User: How does an antibody grip a mostly helical surface where arginines and histidines sit among small alanines and valines? It must accommodate charged and polar groups while covering the nonpolar patches between them.

The target is a Streptomyces integrase, possibly a single domain of it: MDRHRIPDDLLAAQTAWYVTYERLVSVQHTGAAVHRRHLLALSRRIAAHPFWETPAGTPAARVELKEIGRRLAARDAAP

The starting antibody Fv is: VH: QITLKESGPTLVKPTQTLTLTCTFSGFSLSDSDIDVSWIRQPPGKALEWLALIDGDDEKRNNPSLKSRLTVTKDTSKNQVVLTMTNMDPVDTATYYCARMDVNPYFDYWGQGTLVTVSS VL: DIQMTQSPSSLSTSVGDRVTITCRASQGIQSTLAWYQQKPGKAPKLLIYEATTLQSGVASRFSGSGSGTDFTFTISSLQPEDVATYFCQQYDGDTWTFGQGTKLEIK

In silico complex, binder last:
């Protein structure tokens, strides 16, 4: 059985991390506090996720998570 | 334990300025980097976000209402204040204050206060 | 401006049934979406944030899924206390927008 599937909530958090990062580094810095706090919360949630304590939570899975999350963030980034 | 409570008039006349106060209990606004929003709900209708003041005291207003709204923070009173000018009967709604934690969603809400705008 | 379209507008179903409510965003919002429950005369209560993450203290029968523009909220087995109006809420990096709500009744 395939046990390498990244949990949906972890993937959503990583995707949101990339979206929030782009919001923070945009030329519009008004409201940066909202984005800074959100980015920190996402970083903590990703790092503390229980998936990383499972056998599937490998360094390769971390790379895969980042790749998929970056792709999803770019796909849906309209404005 | 964080709680929020809205206070202010429940009846205003058209053209008057509404002033609502949100009072925090459970910790100090001066000790916390939190974001506070005002949100309203006309009877039987959807919630509408009005304005936010963030932890850096920068503010955002709903673009459809921006010239009518002012949000201020008074950390010495542990309060956030909404001022909304030129009230009209269509502004009749329950007004809530809400806290945004580290994620862009509202995890603590006040009980709400119904403001009726009529002659 | 991002508009949220929620369906159905109302729903009547039986205790124990599975309930599904959807929100569609007019533009991509990735996963920056939350679901709220509002009981009559009460303020909204946050149930789910980031599309899929259950808020602390919320029953596990509530779940959310989706990304981009299409989002689904599910109650796996409806309980009597779940009678309420349910709303989605998005953040596009600038403003917050709510869906119009789905009124859920039991019968």
């Amino acid at each position: 059985m395939d046990r390498h599937r990244i949990p949906d909530d972890l993937l959503a958090a990583q995707t949101a991390w990339y979206v929030t990062y782009e919001r923070l580094v945009s030329v519009q810095h008004t409201g940066a506090a909202v984005h800074r706090r959100h980015l920190l919360a996402l970083s903590r949630r990703i790092a503390a996720h229980p998936f990383w304590e499972t056998p599937a939570g490998t360094p390769a899975a971390r790379v895969e998570l980042k790749e998929i999350g970056r792709r999803l963030a770019a796909r849906d980034a309209a404005p | 334990q964080i709680t929020l409570k809205e206070s202010g008039p429940t009846l205003v006349k058209p053209t008057q300025t509404l002033t609502l106060t949100c009072t925090f209990s459970g910790f100090s606004l001066s000790d916390s980097d939190i974001d506070v929003s005002w949100i309203r709900q006309p009877p039987g209708k959807a919630l509408e976000w009005l304005a936010l003041i963030d932890g850096d005291d920068e503010k955002r207003n709903n673009p459809s209402l921006k010239s009518r709204l002012t949000v201020t923070k008074d950390t010495s009173k542990n309060q956030v204040v909404l001022t909304m000018t030129n009230m009209d009967p269509v502004d009749t709604a329950t007004y809530y204050c809400a806290r945004m934690d580290v994620n862009p969603y509202f995890d603590y809400w006040g009980q709400g206060t119904l403001v009726t705008v009529s002659s | 401006d991002i508009q949220m379209t929620q369906s159905p507008s109302s729903l009547s179903t039986s205790v124990g049934d599975r309930v599904t409510i959807t929100c569609r965003a007019s533009q991509g919002i990735q996963s920056t979406l939350a679901w709220y429950q509002q009981k009559p005369g009460k303020a909204p209560k946050l149930l789910i944030y980031e599309a899929t993450t259950l808020q602390s203290g919320v029953a596990s029968r509530f779940s959310g899924s989706g990304s981009g523009t299409d989002f689904t909220f599910t109650i796996s087995s409806l309980q009597p206390e779940d009678v309420a109006t349910y709303f989605c809420q998005q953040y596009d990096g600038d403003t917050w927008t709510f869906g119009q709500g789905t009124k859920l009744e039991i019968k």

Reply: Burying a polar group costs it its water, so both shape and hydrogen bonding matter. All structures and outcomes here are computed, and none has been confirmed by experiment. Binder residues carry HC or LC for heavy or light chain, and unprefixed residues are the target's. Numbering is sequential along each chain. Each candidate is compared with the working design, the best so far.

User: Classify the predicted effect of HC D54→K on binding as increased, decreased, or unchanged.

Reply: Decreased, sharply. HC D54 rests against A33, and the lysine variant has no reliable pose. Reversing the charge near R36 and R37 probably creates repulsion.

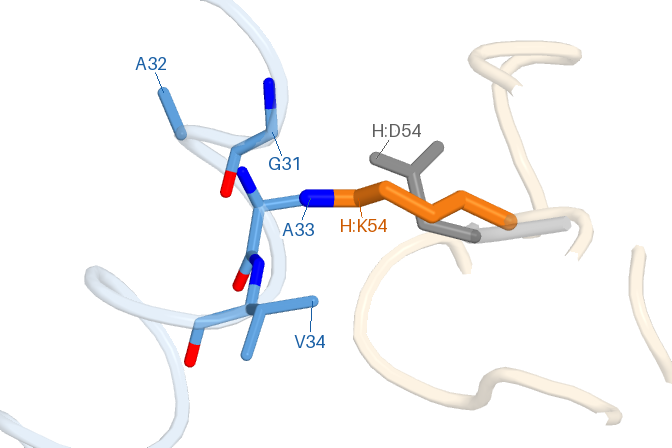
HC D54→K overlaid on the earlier pose near A33 and V34, with the old side chain gray, the new one orange and target residues blue. Dashes in these pictures mark polar contacts in a single prediction; some don't hold up in repeat predictions, and the text doesn't count them.

User: Does HC D56→T + LC S31→R improve predicted binding?

Reply: No, it makes it much worse. HC D56 touches A33 and forms a salt bridge with R36, while LC S31 grazes A12. The variant cannot be placed confidently. Losing the acid or crowding A12 with arginine could each be responsible.

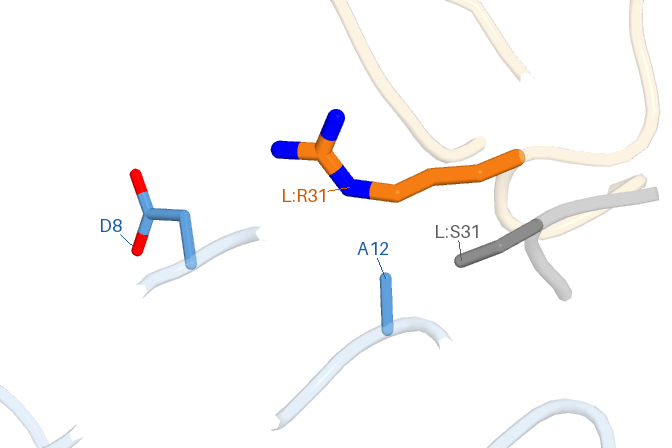
LC S31→R beside target D8 and A12.

User: Is modelled binding lower or higher after LC Y91→P?

Reply: Far lower. LC Y91 lies against H35 and hydrogen-bonds to it, while its backbone bonds to R23. No dependable pose emerges with proline, whose ring may distort the loop's backbone.

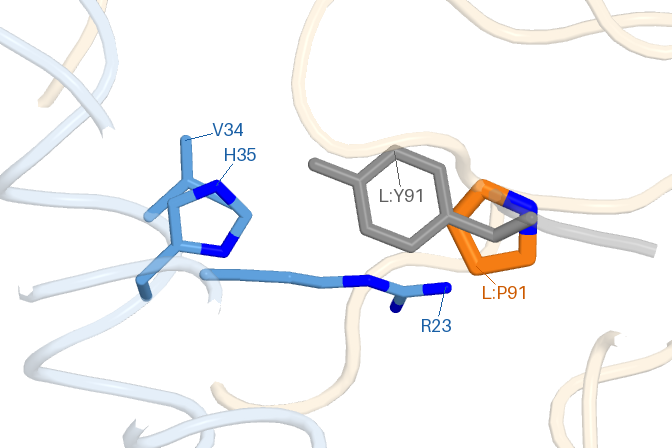
LC Y91→P with target R23, V34 and H35.

User: If LC E50→Q were the only difference from the working design, would predicted binding remain the same?

Reply: No, it would fall steeply. LC E50 hydrogen-bonds to H38, and the variant's placement is uncertain. Glutamine has a similar size and can still hydrogen-bond, which suggests that the negative charge matters.

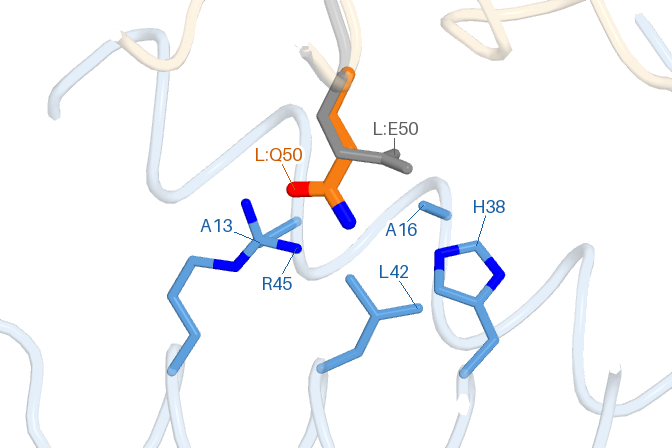
LC E50→Q overlaid on the earlier pose near target H38, L42 and R45.

User: How would you classify the computed effect of LC Q30→K + LC E50→K on binding?

Reply: Greatly decreased. LC Q30 contacts T15, V19 and D76, and LC E50 bonds to H38. The lysines yield no trustworthy pose. Positive charge near H38 and R45 is a plausible problem, though neither substitution is isolated.

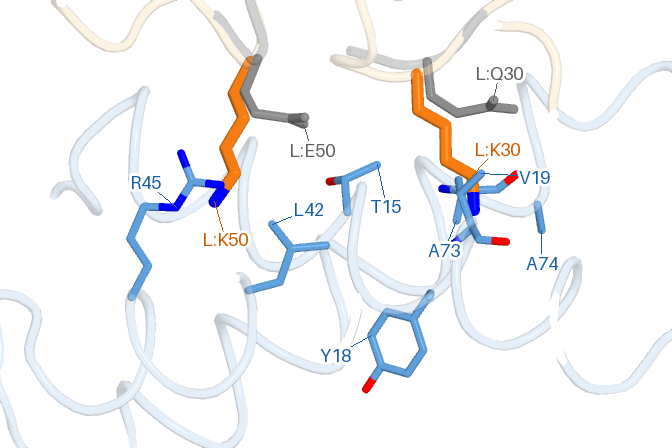
LC Q30→K + LC E50→K overlaid on the earlier pose near target T15, V19 and R45.

User: Is HC P104→R + LC G93→S expected to improve binding?

Reply: No, it should make it far worse. HC P104 sits against H38, and the LC G93 backbone bonds to H35. The new contacts are unresolved. Proline and glycine both have unusual backbone preferences, so either substitution might reshape a loop facing these histidines.

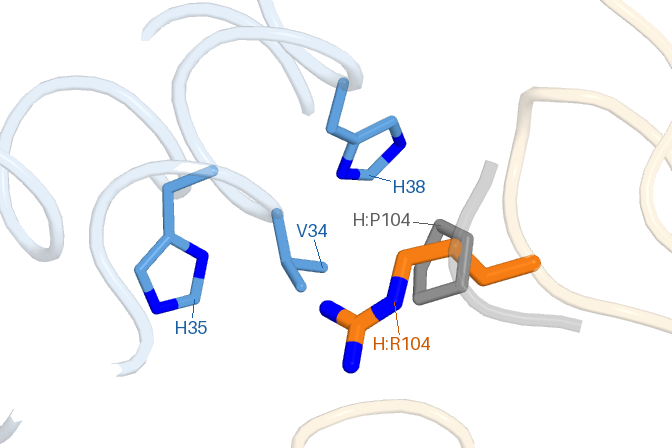
HC P104→R beside target V34, H35 and H38.

User: Is predicted binding lower or higher after HC L52→F + LC Y49→W?

Reply: Lower. HC L52 only brushes V34, and LC Y49, a framework residue, leans on R45. Both replacements are bulkier and may fit poorly, but without a credible pose that remains a guess.

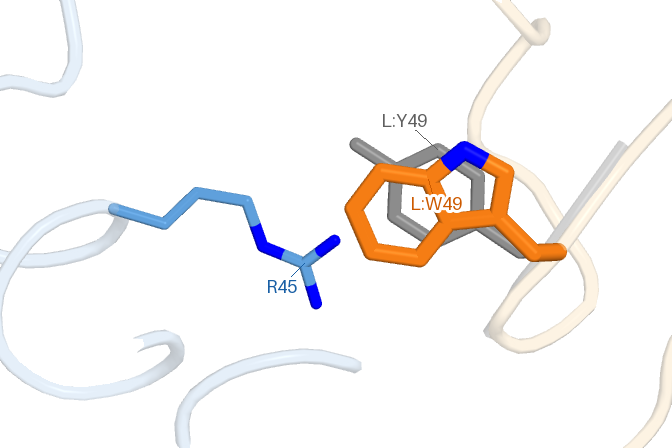
LC Y49→W beside target R45.

User: With LC Y49→F as the only difference, would modelled binding remain the same?

Reply: Yes, about the same. Phenylalanine lies against R45 as tyrosine does, so the hydroxyl appears dispensable. The working design keeps tyrosine.

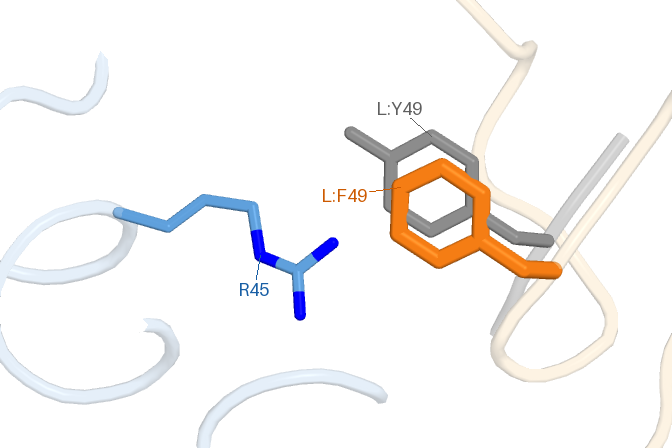
LC Y49→F beside target R45.

User: Classify the predicted effect of LC D92→Q on binding.

Reply: Decreased. LC D92 makes only glancing contact with R23, and the variant has no settled pose, so contacts explain little. Longer-range attraction between acid and arginine may contribute.

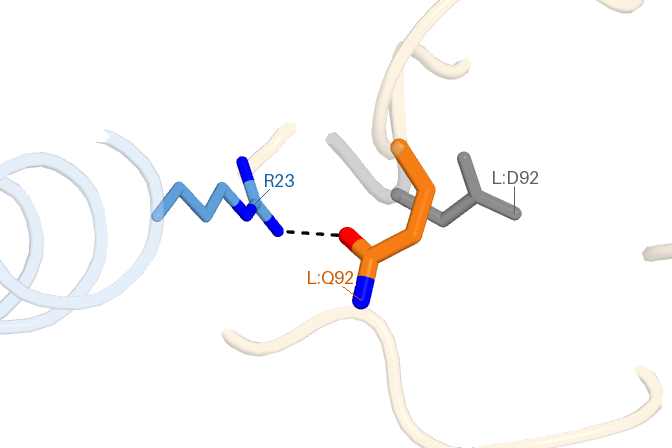
LC D92→Q beside target R23.

User: Does HC E58→Y improve computed binding?

Reply: No, it makes it much worse. HC E58 hydrogen-bonds to the backbone of G31 in a target loop. Tyrosine gives no reliable placement, and its large neutral ring probably cannot stand in for the carboxylate.

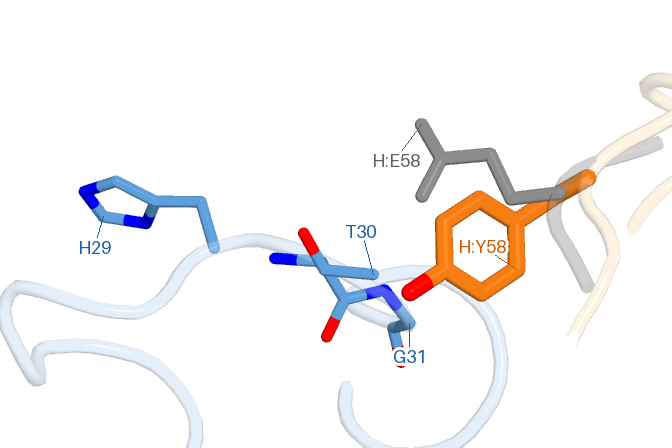
HC E58→Y overlaid on the earlier pose near target H29, T30 and G31.

User: Is expected binding lower or higher after HC D56→K + LC D92→L?

Reply: Much lower. HC D56 pairs with R36, and LC D92 lies at the edge of R23. The variant's pose is uncertain, but removing two acids near arginines and adding a lysine is likely to be electrostatically costly.

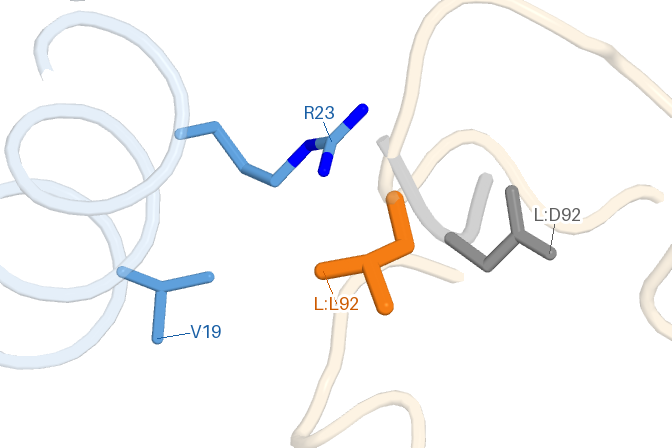
LC D92→L with target V19 and R23.

User: If LC S31→V + LC Y91→T were the only differences, would predicted binding remain the same?

Reply: No, it would increase greatly, and both substitutions enter the working design. Where serine just grazes A12, LC V31 nestles against A12, T15 and A16, and LC E50 also gains contact with A16. LC T91 gives up tyrosine's contacts with H35 and the backbone bond to R23, which it now merely skims. The LC G93 backbone bond to H35 disappears too.

Valine's compact nonpolar branch plausibly suits this methyl-rich patch, while threonine may let the light chain settle differently. Because they change together, neither can take the credit alone.

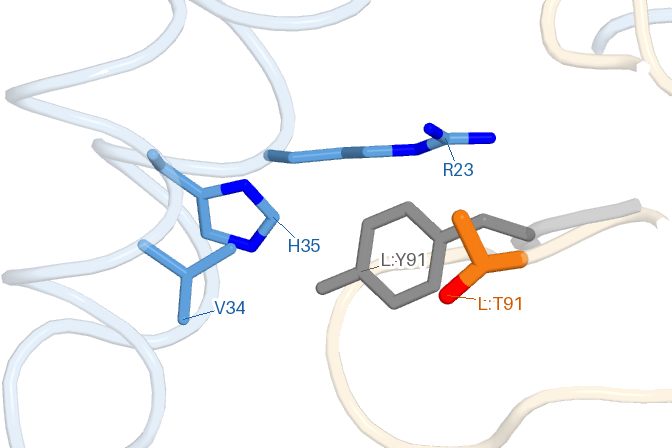
LC Y91→T with target R23, V34 and H35.

User: Against that working design, classify the modelled effect of HC D35→L + HC P104→T on binding.

Reply: Strongly decreased. HC D35 forms a salt bridge with R37, and HC P104 meets H38. No convincing pose remains. Leucine cannot pair with arginine, and threonine may loosen the loop, so either could contribute.

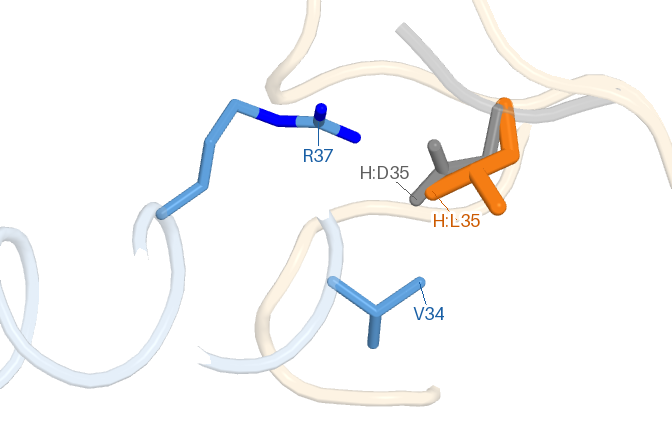
HC D35→L overlaid on the earlier pose near target V34 and R37.

User: Does HC I34→T + LC D94→I improve predicted binding?

Reply: No, it makes it far worse. HC I34 scarcely reaches R37, LC D94 scarcely reaches T30, and the variant cannot be placed reliably. Such slight contacts do not explain the loss.

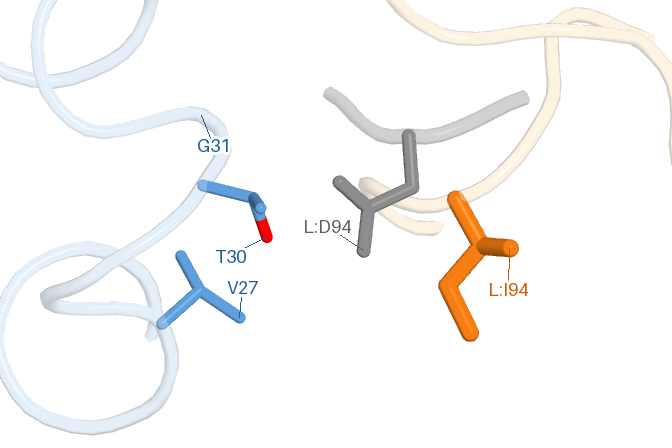
LC D94→I overlaid on the earlier pose near target V27, T30 and G31.

User: Is computed binding lower or higher after HC D35→E + HC G55→E?

Reply: Far lower. HC E35 keeps the salt bridge to R37 and presses against it, and HC E55 adds a bridge where glycine hardly made contact. However, HC D56 loses its packing against A33, and HC M100 against V34. The longer side chains may hold the binder off that nonpolar patch, costing more than the added charge pairing returns.

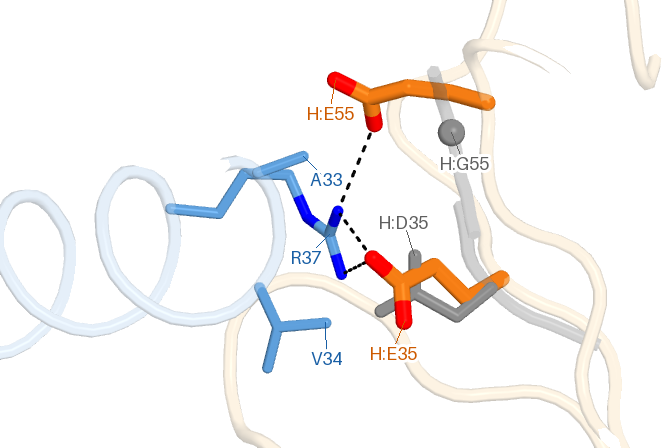
HC D35→E + HC G55→E with target A33, V34 and R37.

User: If only HC R60→M differed, would predicted binding remain the same?

Reply: No, it would drop sharply. HC R60 lightly touches T30, G31 and V34, whereas methionine meets L40, S43 and R44 in a different pose. The arginine may help orient the binder despite its modest contacts.

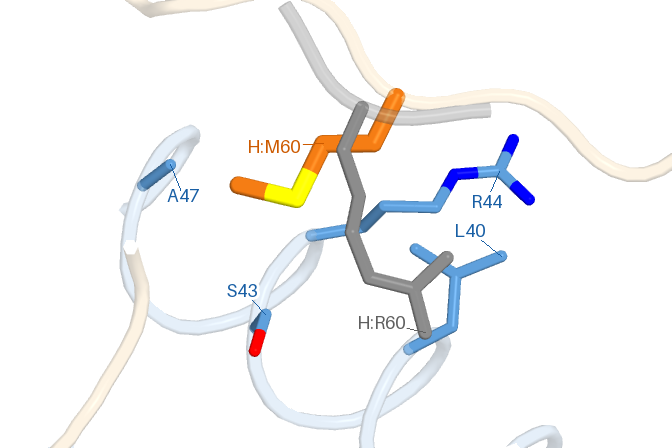
HC R60→M near target L40, S43 and R44, with the old binder overlaid on the new pose.

User: Classify the expected effect of HC R60→E on binding.

Reply: Greatly decreased. Glutamate replaces arginine's light contacts with packing against G31 and A33 and hydrogen bonds to their backbones, but the pose again changes. Since neutral and acidic replacements both fare badly, arginine's charge or shape seems to support the original arrangement.

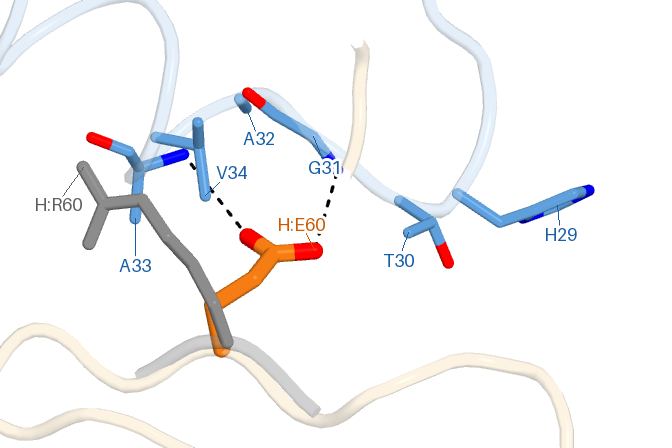
HC R60→E near target G31 and A33, with the old binder overlaid on the new pose.

User: Does HC V102→G improve predicted binding?

Reply: Yes, and this candidate becomes the working design. Glycine keeps the backbone-to-backbone hydrogen bond with H38 but loses valine's contact with A41, and the HC D101 backbone bond to R37 also goes. These losses do not explain the gain. Perhaps the smaller, more flexible residue lets the loop sit with less strain.

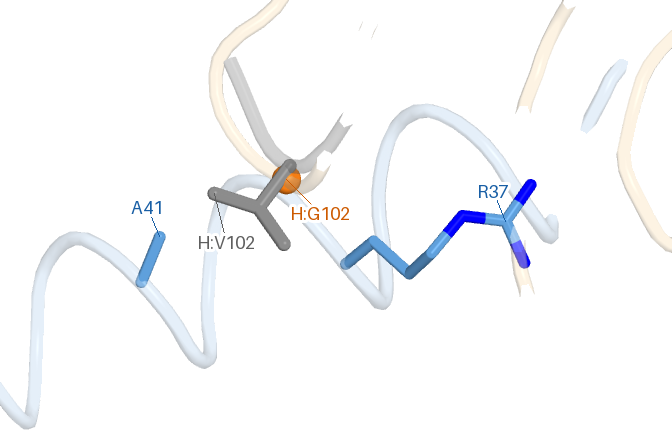
HC V102→G with target R37 and A41.

User: Which design ranks highest overall?

Reply: The one carrying LC S31→V + LC Y91→T + HC V102→G: VH: QITLKESGPTLVKPTQTLTLTCTFSGFSLSDSDIDVSWIRQPPGKALEWLALIDGDDEKRNNPSLKSRLTVTKDTSKNQVVLTMTNMDPVDTATYYCARMDGNPYFDYWGQGTLVTVSS VL: DIQMTQSPSSLSTSVGDRVTITCRASQGIQVTLAWYQQKPGKAPKLLIYEATTLQSGVASRFSGSGSGTDFTFTISSLQPEDVATYFCQQTDGDTWTFGQGTKLEIK

Its predicted binding is far better than the starting design's, with moderate confidence in the modelled interface.

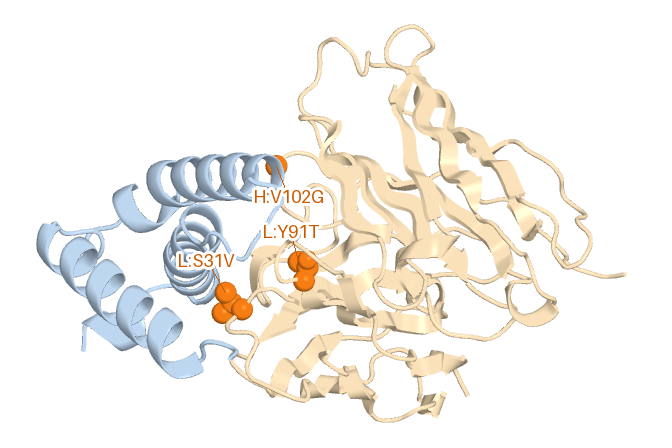
The whole final complex, with the target pale blue, the binder pale orange and side chains that differ from the start as orange spheres.

User: What does this target want from a binder?

Reply: The predictions favor acids facing its basic residues: HC D35 at R37, HC D56 at R36, and LC E50 at H38 and R45, with HC D33 also resting on R37. They favor close packing alongside those pairs, with HC M100 on V34, HC P104 on H38, LC Q30 on V19, A73 and D76, and LC V31 on A12, T15 and A16, in combination with LC T91. Glycine suits HC position 102, where the backbone bonds to H38, and either tyrosine or phenylalanine serves at LC position 49 against R45.

They also favor keeping HC D54, HC E58, HC R60 and LC D92, however modest their contacts look. They disfavor replacing these acids with neutral or positive side chains, putting proline at LC position 91, and crowding R37 with longer acids at the expense of packing against A33 and V34.